Minibinder design against a Pseudoalteromonas endonuclease/exonuclease/phosphatase domain-containing protein

Target sequence: MNTQGFKHIFTGLVCSTAILGCQTVTSTPNTQKTNDLVVATWNIEHLAAQNNQGCKGRENSDYAALTAYKNKVDADIYALQEVGSVAAVQRVFNPSEWQVFISDRADSPSYTCRGSEQSSTQQKVAYAVKKTITVNNVTYLDALSAPQFGLRNALQLNIEHAGKSLSLINFHLKSGCFVDDYLDSDRKSCGVLAQQAEILKNMLKQQQKSQPNLVLLGDFNHRLANPNNRLRADLGLTNTVKQSAWVNTTDAVQGCHPKYPAPIDHIIVSSSLVQHLDKPESQFHYFEDMTPNNMLSDHCALTLRFNF

Starting binder: MDELKEIFIEALKEDKNFTDKQAKEFVDEEWDSDMEKFAKKVENGEVTEIEIYEFFYLMFGDDDDFFLL

Structure prediction before any mutation:
Amino acid sequence: MNTQGFKHIFTGLVCSTAILGCQTVTSTPNTQKTNDLVVATWNIEHLAAQNNQGCKGRENSDYAALTAYKNKVDADIYALQEVGSVAAVQRVFNPSEWQVFISDRADSPSYTCRGSEQSSTQQKVAYAVKKTITVNNVTYLDALSAPQFGLRNALQLNIEHAGKSLSLINFHLKSGCFVDDYLDSDRKSCGVLAQQAEILKNMLKQQQKSQPNLVLLGDFNHRLANPNNRLRADLGLTNTVKQSAWVNTTDAVQGCHPKYPAPIDHIIVSSSLVQHLDKPESQFHYFEDMTPNNMLSDHCALTLRFNF
Amino acid sequence: MDELKEIFIEALKEDKNFTDKQAKEFVDEEWDSDMEKFAKKVENGEVTEIEIYEFFYLMFGDDDDFFLL
Repeated sequence: MNTQGFKHIFTGLVCSTAILGCQTVTSTPNTQKTNDLVVATWNIEHLAAQNNQGCKGRENSDYAALTAYKNKVDADIYALQEVGSVAAVQRVFNPSEWQVFISDRADSPSYTCRGSEQSSTQQKVAYAVKKTITVNNVTYLDALSAPQFGLRNALQLNIEHAGKSLSLINFHLKSGCFVDDYLDSDRKSCGVLAQQAEILKNMLKQQQKSQPNLVLLGDFNHRLANPNNRLRADLGLTNTVKQSAWVNTTDAVQGCHPKYPAPIDHIIVSSSLVQHLDKPESQFHYFEDMTPNNMLSDHCALTLRFNF
Repeated sequence: MDELKEIFIEALKEDKNFTDKQAKEFVDEEWDSDMEKFAKKVENGEVTEIEIYEFFYLMFGDDDDFFLL
């Protein structure tokens, strides 16, 4: 019987070289990949657009290593901190595959870097988003820079994924407050952080009214996993016996580097998103060389996977 | 206190490529009452070397926001 030969003469040239049966041509795509979403936060230490520019001068090989690392992390959305420009982000995130959104914070004056004779570049927050992700809009949140010139604004990304609206807010808070309770300190940086904490509380209260699915992520510059941390309490992350509005997925996570085990990079989700977590904890991604002088950045990327 | 300053100075030189002069100046500029309180805990054996590096990491402000301190 050559009816299969007749079908395979015609369909074999179109469908495949020798495979019988239409089952192999009708296989469905992996539906887990279409529902999954991986979000990352990553401070890319003084990321500049030009070689040998800024407080962390880099060569082409360094940008290639950053790109290889980013590809290994394999997130869909990167909330970025310490990036100088769209062009700087595009050294690591190819614009053919990634859309880039950057904070509208005004440029700050350059300064002499504290570890070199180089002039600083801008430190803005940004998003790099796979072009396959639907972005509804970005919202520029400029209240967090009000306390002091040079502070970063927050950047809000509003997306649609798997039939759900998600809102991500990228933070880079005041550095230099090394005490857990900024109200119990005379340190100037702690005073500034305290002002940001009040602004942040009000901002999050308003966001919770209008956004059912929230992801707070970034460089908080503060040890939110410590039980006595004031910012942890002020954000309502310490509601141990009541259902919290927020879940810090980084609470039980070791930090990027053995010398810095308490994380200051965090991914915090609204309670509505907990049912969609692939794993309860976010994950740091190590570099191949964790020697401090050889790390690609002084921060690792931190990821969280959703299954919708 | 002197031990804490030396740990900070060495960490700045190793991790941030500070010269000896730059590291000493940075530590002196950032030294306040909270740093002295922490240094006393180090001298009393009340903190680990890892806790010292965590303080350094949190204190090190090579960000734009440090420009105005």

All structures here are predicted, and every verdict on binding is computed from them rather than measured.

The first design makes the change L69V at the binder's C-terminus, where the leucine has no steady contact with the target. Predicted binding is about the same, and the starting binder remains the parent, the best design so far. V69 only grazes target K188, so the position probably contributes little in this pose.

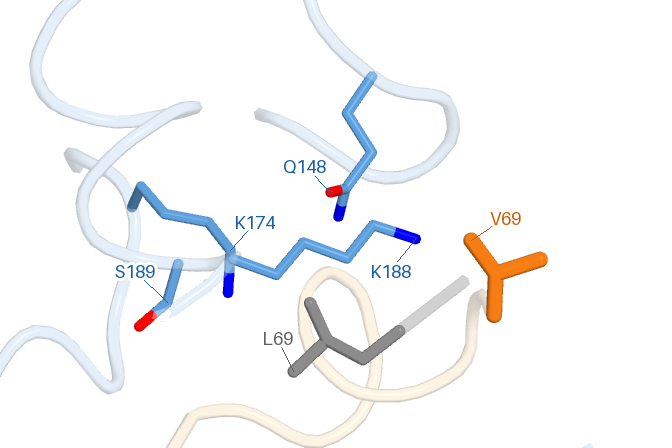
L69V near target Q148, K174 and K188, with the old side chain in gray, the new one in orange and target residues in blue. In every panel, a dashed line is a polar contact in that particular model; only those that persist from model to model count as bonds in the text.

In Y57R+D63Q, the helix 4 tyrosine being replaced rests on target Y260 and I264 and hydrogen-bonds to H299, while the loop aspartate brushes target Y111, Q123 and S175. The modelled interaction gets stronger, and this design becomes the parent. R57 keeps the tyrosine's partners, adding a salt bridge to target D265 and a hydrogen bond to the D298 backbone. Q63 lies against target Y111, C113 and R114 and hydrogen-bonds to the T112 and R114 backbone. Either set of new polar contacts could explain the gain.

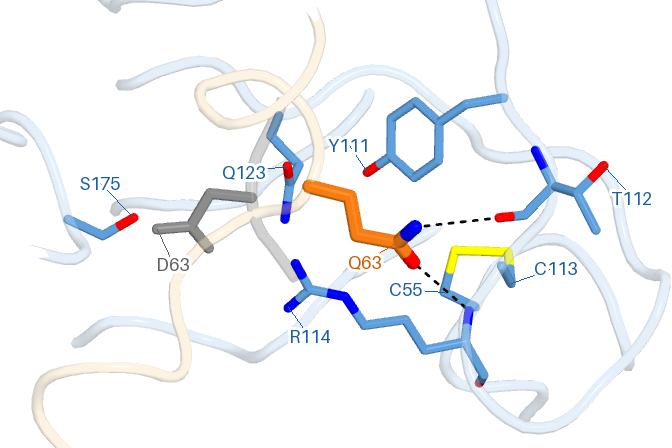
D63Q among target Y111, T112, C113 and R114.

E30D+D34Q alters two acidic residues. Binder E30 forms a salt bridge with target R187, and binder D34, in helix 3, hydrogen-bonds to target S185 and touches F178, V179 and R187. The design is a far poorer predicted binder and is dropped. It cannot be placed reliably on the target, so the cause is uncertain, though shortening one acid and neutralizing another may weaken the hold around R187.

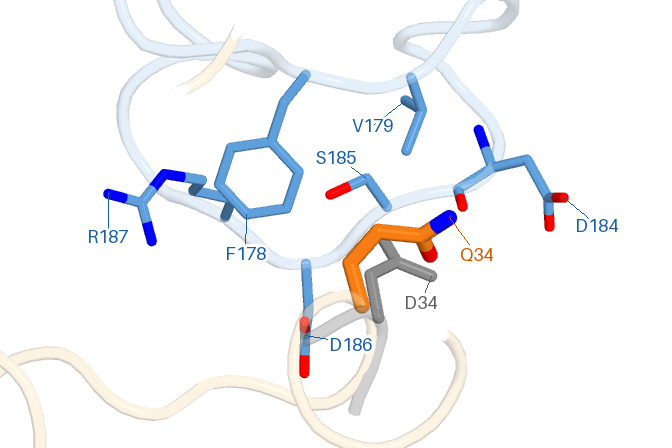
D34Q with target F178, V179, S185, D186 and R187.

D32G+D34F replaces the same D34 along with loop residue D32, which pairs with target R187. The combination is computed to be highly unfavorable, and the parent stays. Again no dependable pose emerges. Both designs lacking D34 fare badly, which suggests that a small polar group suits target S185, but neither tests that position alone.

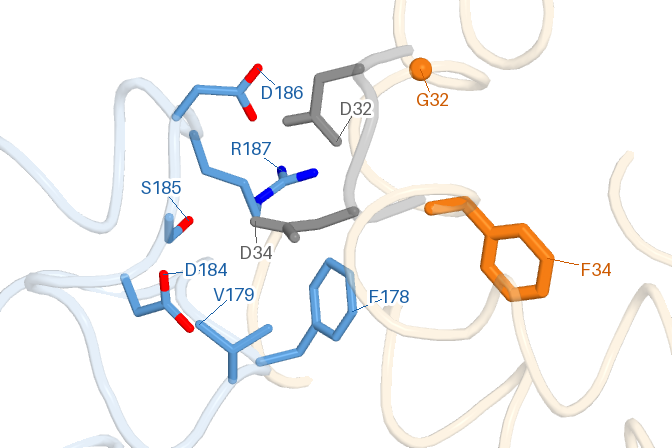
D32G+D34F overlaid on the parent's pose, beside target F178, S185 and R187.

F26L changes a helix 2 residue that leans on target R114. This design is predicted to bind more tightly and is carried forward. L26 still meets R114, so the contact does not seem to need a ring. Elsewhere, binder D15 gains a salt bridge to target K259 and contact with P292, and binder K16 pairs with target E45. The smaller side chain may let the binder settle differently.

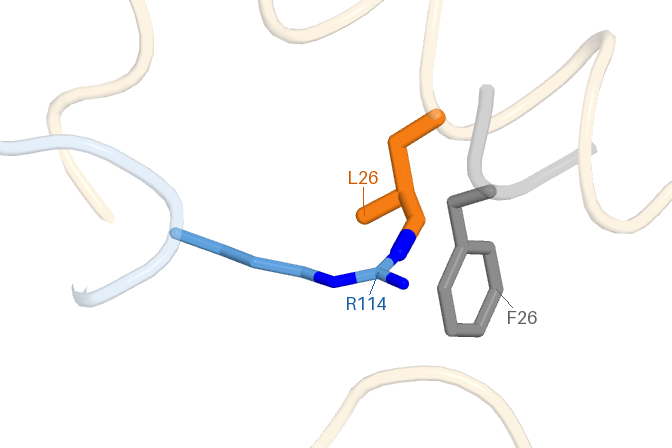
F26L next to target R114.

Next comes L58F+F67D. In the parent, L58 in helix 4 sits against target F178 and R223, and F67 in the tail against target P109 and Y111. The pair is predicted to stabilize the complex, and both changes are kept. F58 retains the leucine's contacts and also reaches target C177 and I264, while D67 forms a salt bridge with target K174. Fuller packing, better charge matching or both may be responsible.

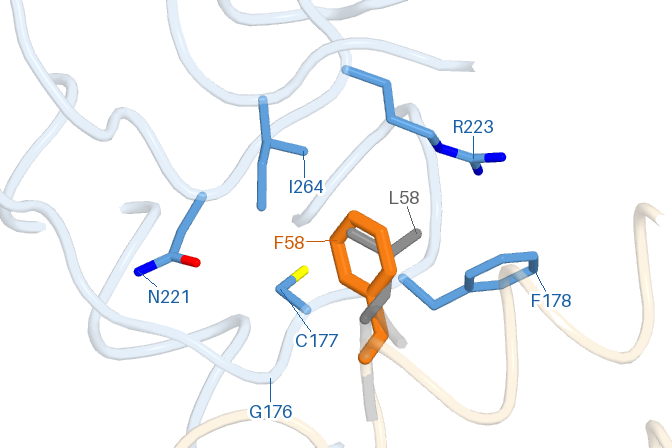
L58F among target C177, F178, R223 and I264.

D15N+D64E involves widely separated sites. D15, in helix 1, pairs with target K259 and hydrogen-bonds to Y260. D64, in the tail, bridges to target R152 and K174 and hydrogen-bonds to S175. The modelled interaction gets much weaker, so neither change is kept. With no trustworthy pose, it is only a guess that the lost charge at 15 or the extra length at 64 upsets these pairings.

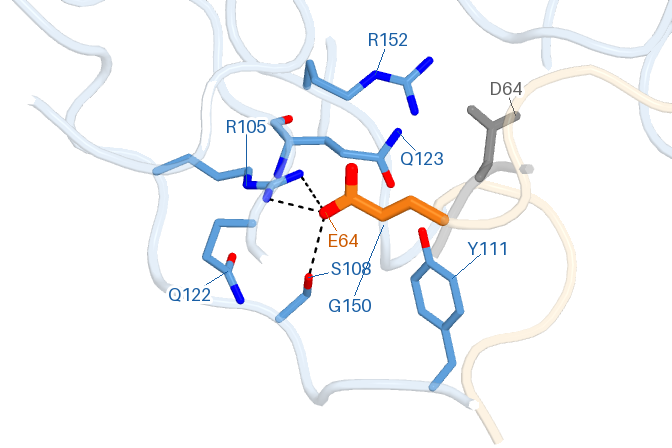
D64E with target R105, Y111, Q123 and R152.

E54Y+L69Q replaces a helix 4 glutamate that lies on target Y260 and P261 and hydrogen-bonds to the A262 backbone, plus the terminal leucine, which now touches target P109 and F149. The design is predicted to bind far more weakly and is set aside. Its position on the target is unresolved. Tyrosine may be too bulky for the glutamate's place, or glutamine may suit the leucine's nonpolar patch poorly.

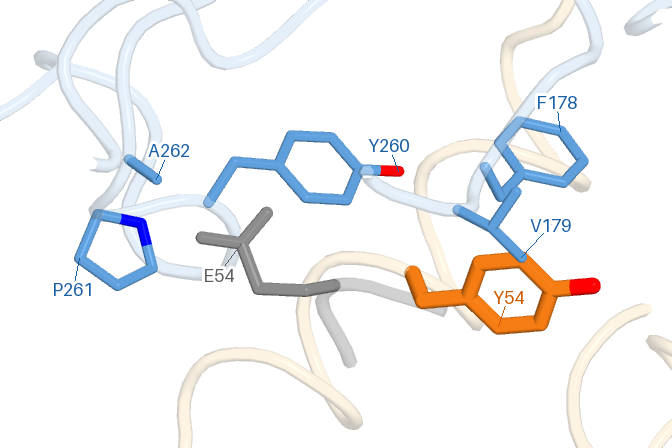
E54Y beside target F178, Y260, P261 and A262.

E14L+D64E combines the longer acid at the target's R152, K174 and S175 site with a change at binder E14, whose backbone hydrogen-bonds to target N293. This is predicted to destabilize the complex greatly, leaving the parent in place. L14 hardly reaches N293. E64 holds on to R152 and the S175 side chain but loses K174 and the S175 backbone. Aspartate's shorter reach probably fits better, although D64E never appears alone.

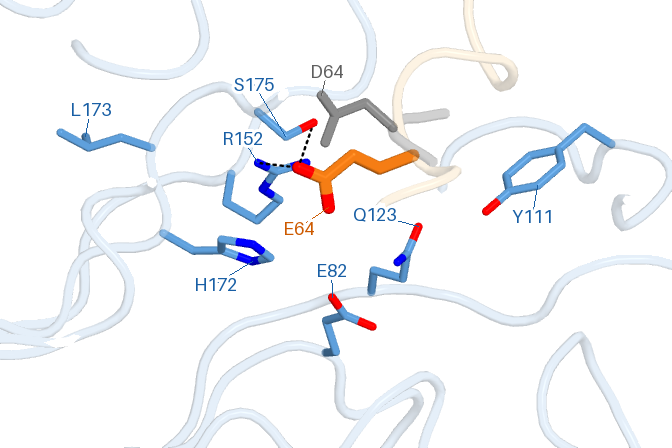
D64E with target E82, R152, H172 and S175.

D15K+F58L reverses the charge facing target K259 and restores leucine where F58 contacts target C177, F178, R223 and I264. The result is a much poorer predicted binder, which is discarded. K15 merely skims target N293, giving up the aspartate's contacts. L58 loses C177 but makes a backbone hydrogen bond to target G176. Since earlier parents tolerate L58, placing a positive charge near K259 is a plausible cause, though both changes may contribute.

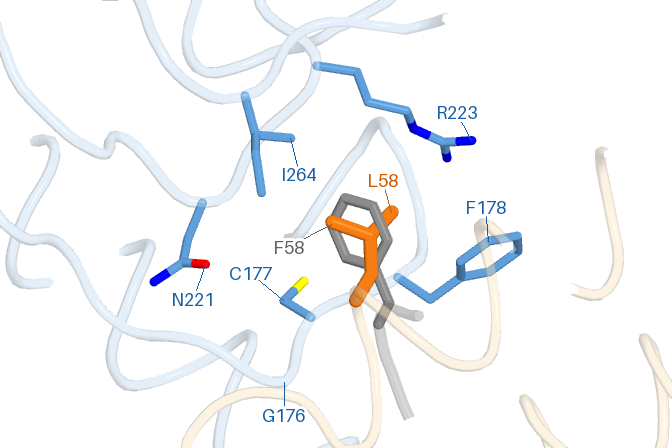
F58L among target G176, C177, F178, R223 and I264.

I50T+F66G trims two hydrophobic side chains: I50 in helix 4, resting on target P261, and F66 in the tail, lying against target Q148, K174 and K188. Together they are computed to be favorable, giving a new parent. T50 still meets P261, G66 makes only faint contact, and neighboring D67 gains a hydrogen bond to target Q148. Glycine may help the tail adapt to this polar surface, but its effect cannot be separated from the threonine's.

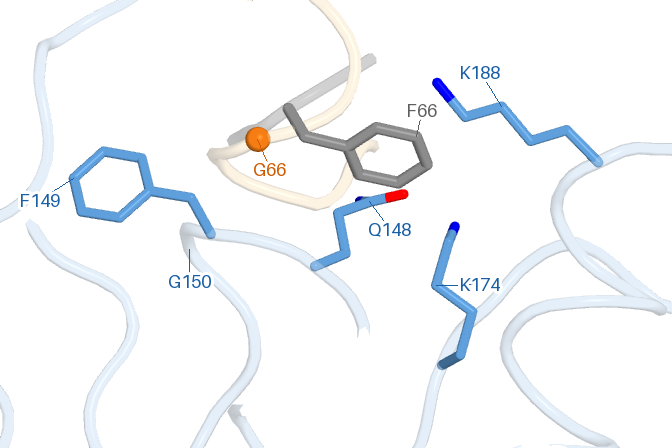
F66G near target Q148, F149, G150, K174 and K188.

In D2E+M59T, binder D2 has no consistent target partner, while M59 in helix 4 lies along target R187. Predicted binding becomes far weaker, and the parent is retained. E2 likewise makes no steady contact, and T59 scarcely reaches target F178 and R187. M59T is the likelier cause, as threonine is shorter than methionine and less suited to a helix.

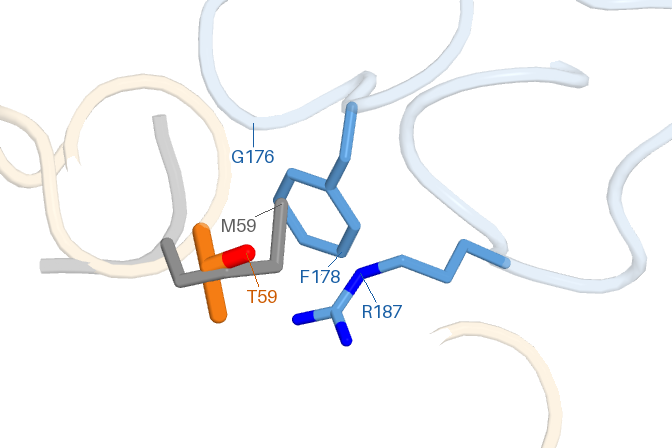
M59T with target G176, F178 and R187.

M35L changes a helix 3 residue that only brushes target R187. It is predicted to destabilize the complex severely and is not kept. No reliable pose results, and the methionine's slight contact does not explain the loss. It may instead support the binder's own fold.

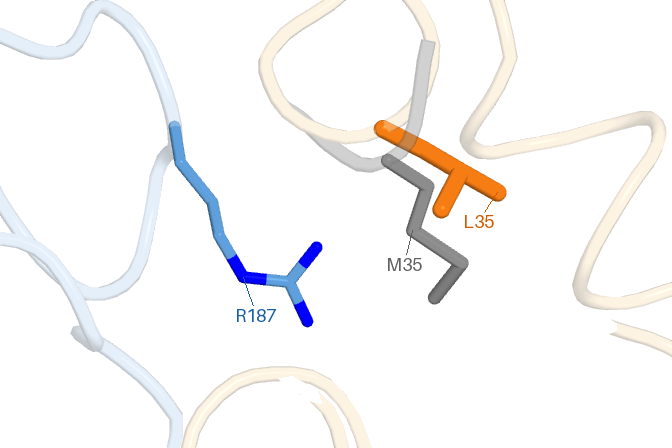
M35L near target R187.

Q22N+F58Q shortens a helix 2 residue that grazes target G115 and replaces the ring lying on target C177, F178, R223 and I264. The modelled interaction weakens sharply, and the parent stands. N22 grazes G115 as before. Q58 keeps C177 and F178 and hydrogen-bonds to the F178 backbone, but loses R223 and I264. That bond probably cannot make up for the ring's broad packing.

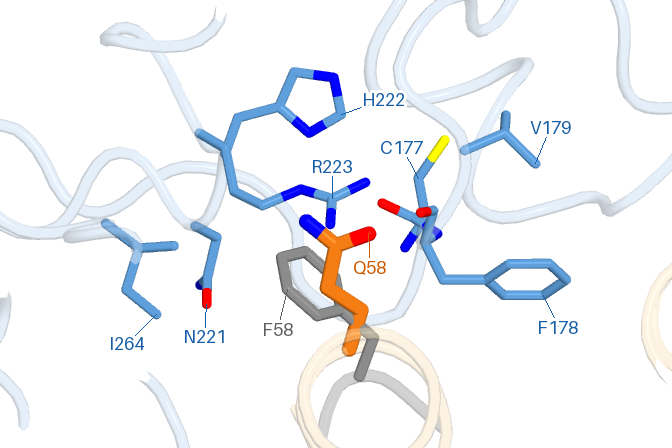
F58Q among target C177, F178, R223 and I264.

L26H+Q63E changes two residues that rest against target R114, with Q63 also lying on target Y111. The pair is computed to be strongly unfavorable and is dropped. H26 gains a hydrogen bond to R114 and E63 a salt bridge to it, but E63 stops packing against Y111, and binder F38 leaves target F178. The new bonds may not repay the cost of taking these polar groups out of water.

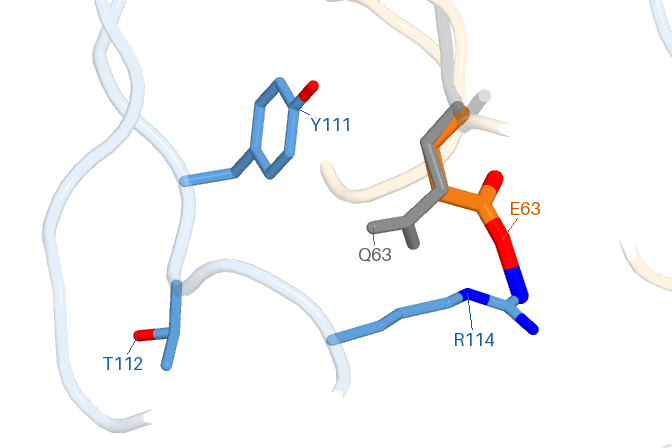
Q63E beside target Y111, T112 and R114.

The best design overall carries F26L+I50T+Y57R+L58F+D63Q+F66G+F67D and is predicted to bind far more tightly than the start, with a confidently modelled interface.

Final binder: MDELKEIFIEALKEDKNFTDKQAKELVDEEWDSDMEKFAKKVENGEVTETEIYEFFRFMFGDQDDGDLL

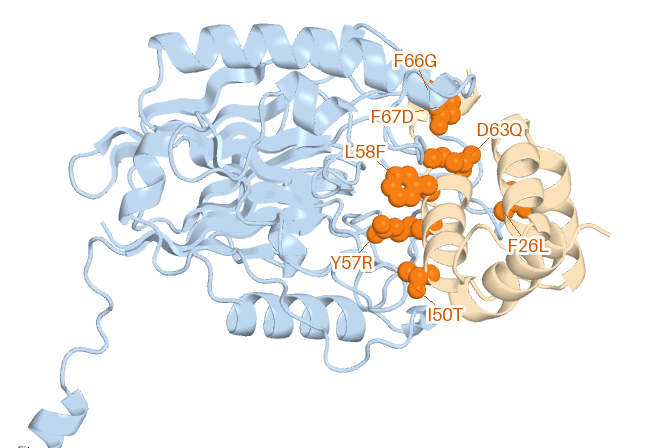
The final complex, with the target in pale blue, the binder in pale orange and side chains that differ from the start as orange spheres.

The predictions favor an interface carried by binder helix 4 and the acidic tail, though most evidence comes from paired changes. In the helix, they prefer an aromatic ring at 58 against target C177, F178, R223 and I264, arginine at 57 and glutamate at 54 along target Y260, and a long nonpolar side chain at 59 on target R187. Threonine suffices at 50. In the tail, they prefer neutral glutamine at 63 against target Y111 and R114, glycine at 66, and aspartates at 64 and 67, facing target K174 and, for 64, R152. Elsewhere, they favor aspartates at 15, 32 and 34, facing target K259, R187 and S185 respectively, leucine at 26 on target R114, and methionine at 35.

The predictions argue against removing or reversing those negative charges, putting shorter polar residues at 58 or 59, and trading packing for extra polar bonds around target R114. Even mild-looking changes such as M35L and D64E accompany large losses in predicted binding.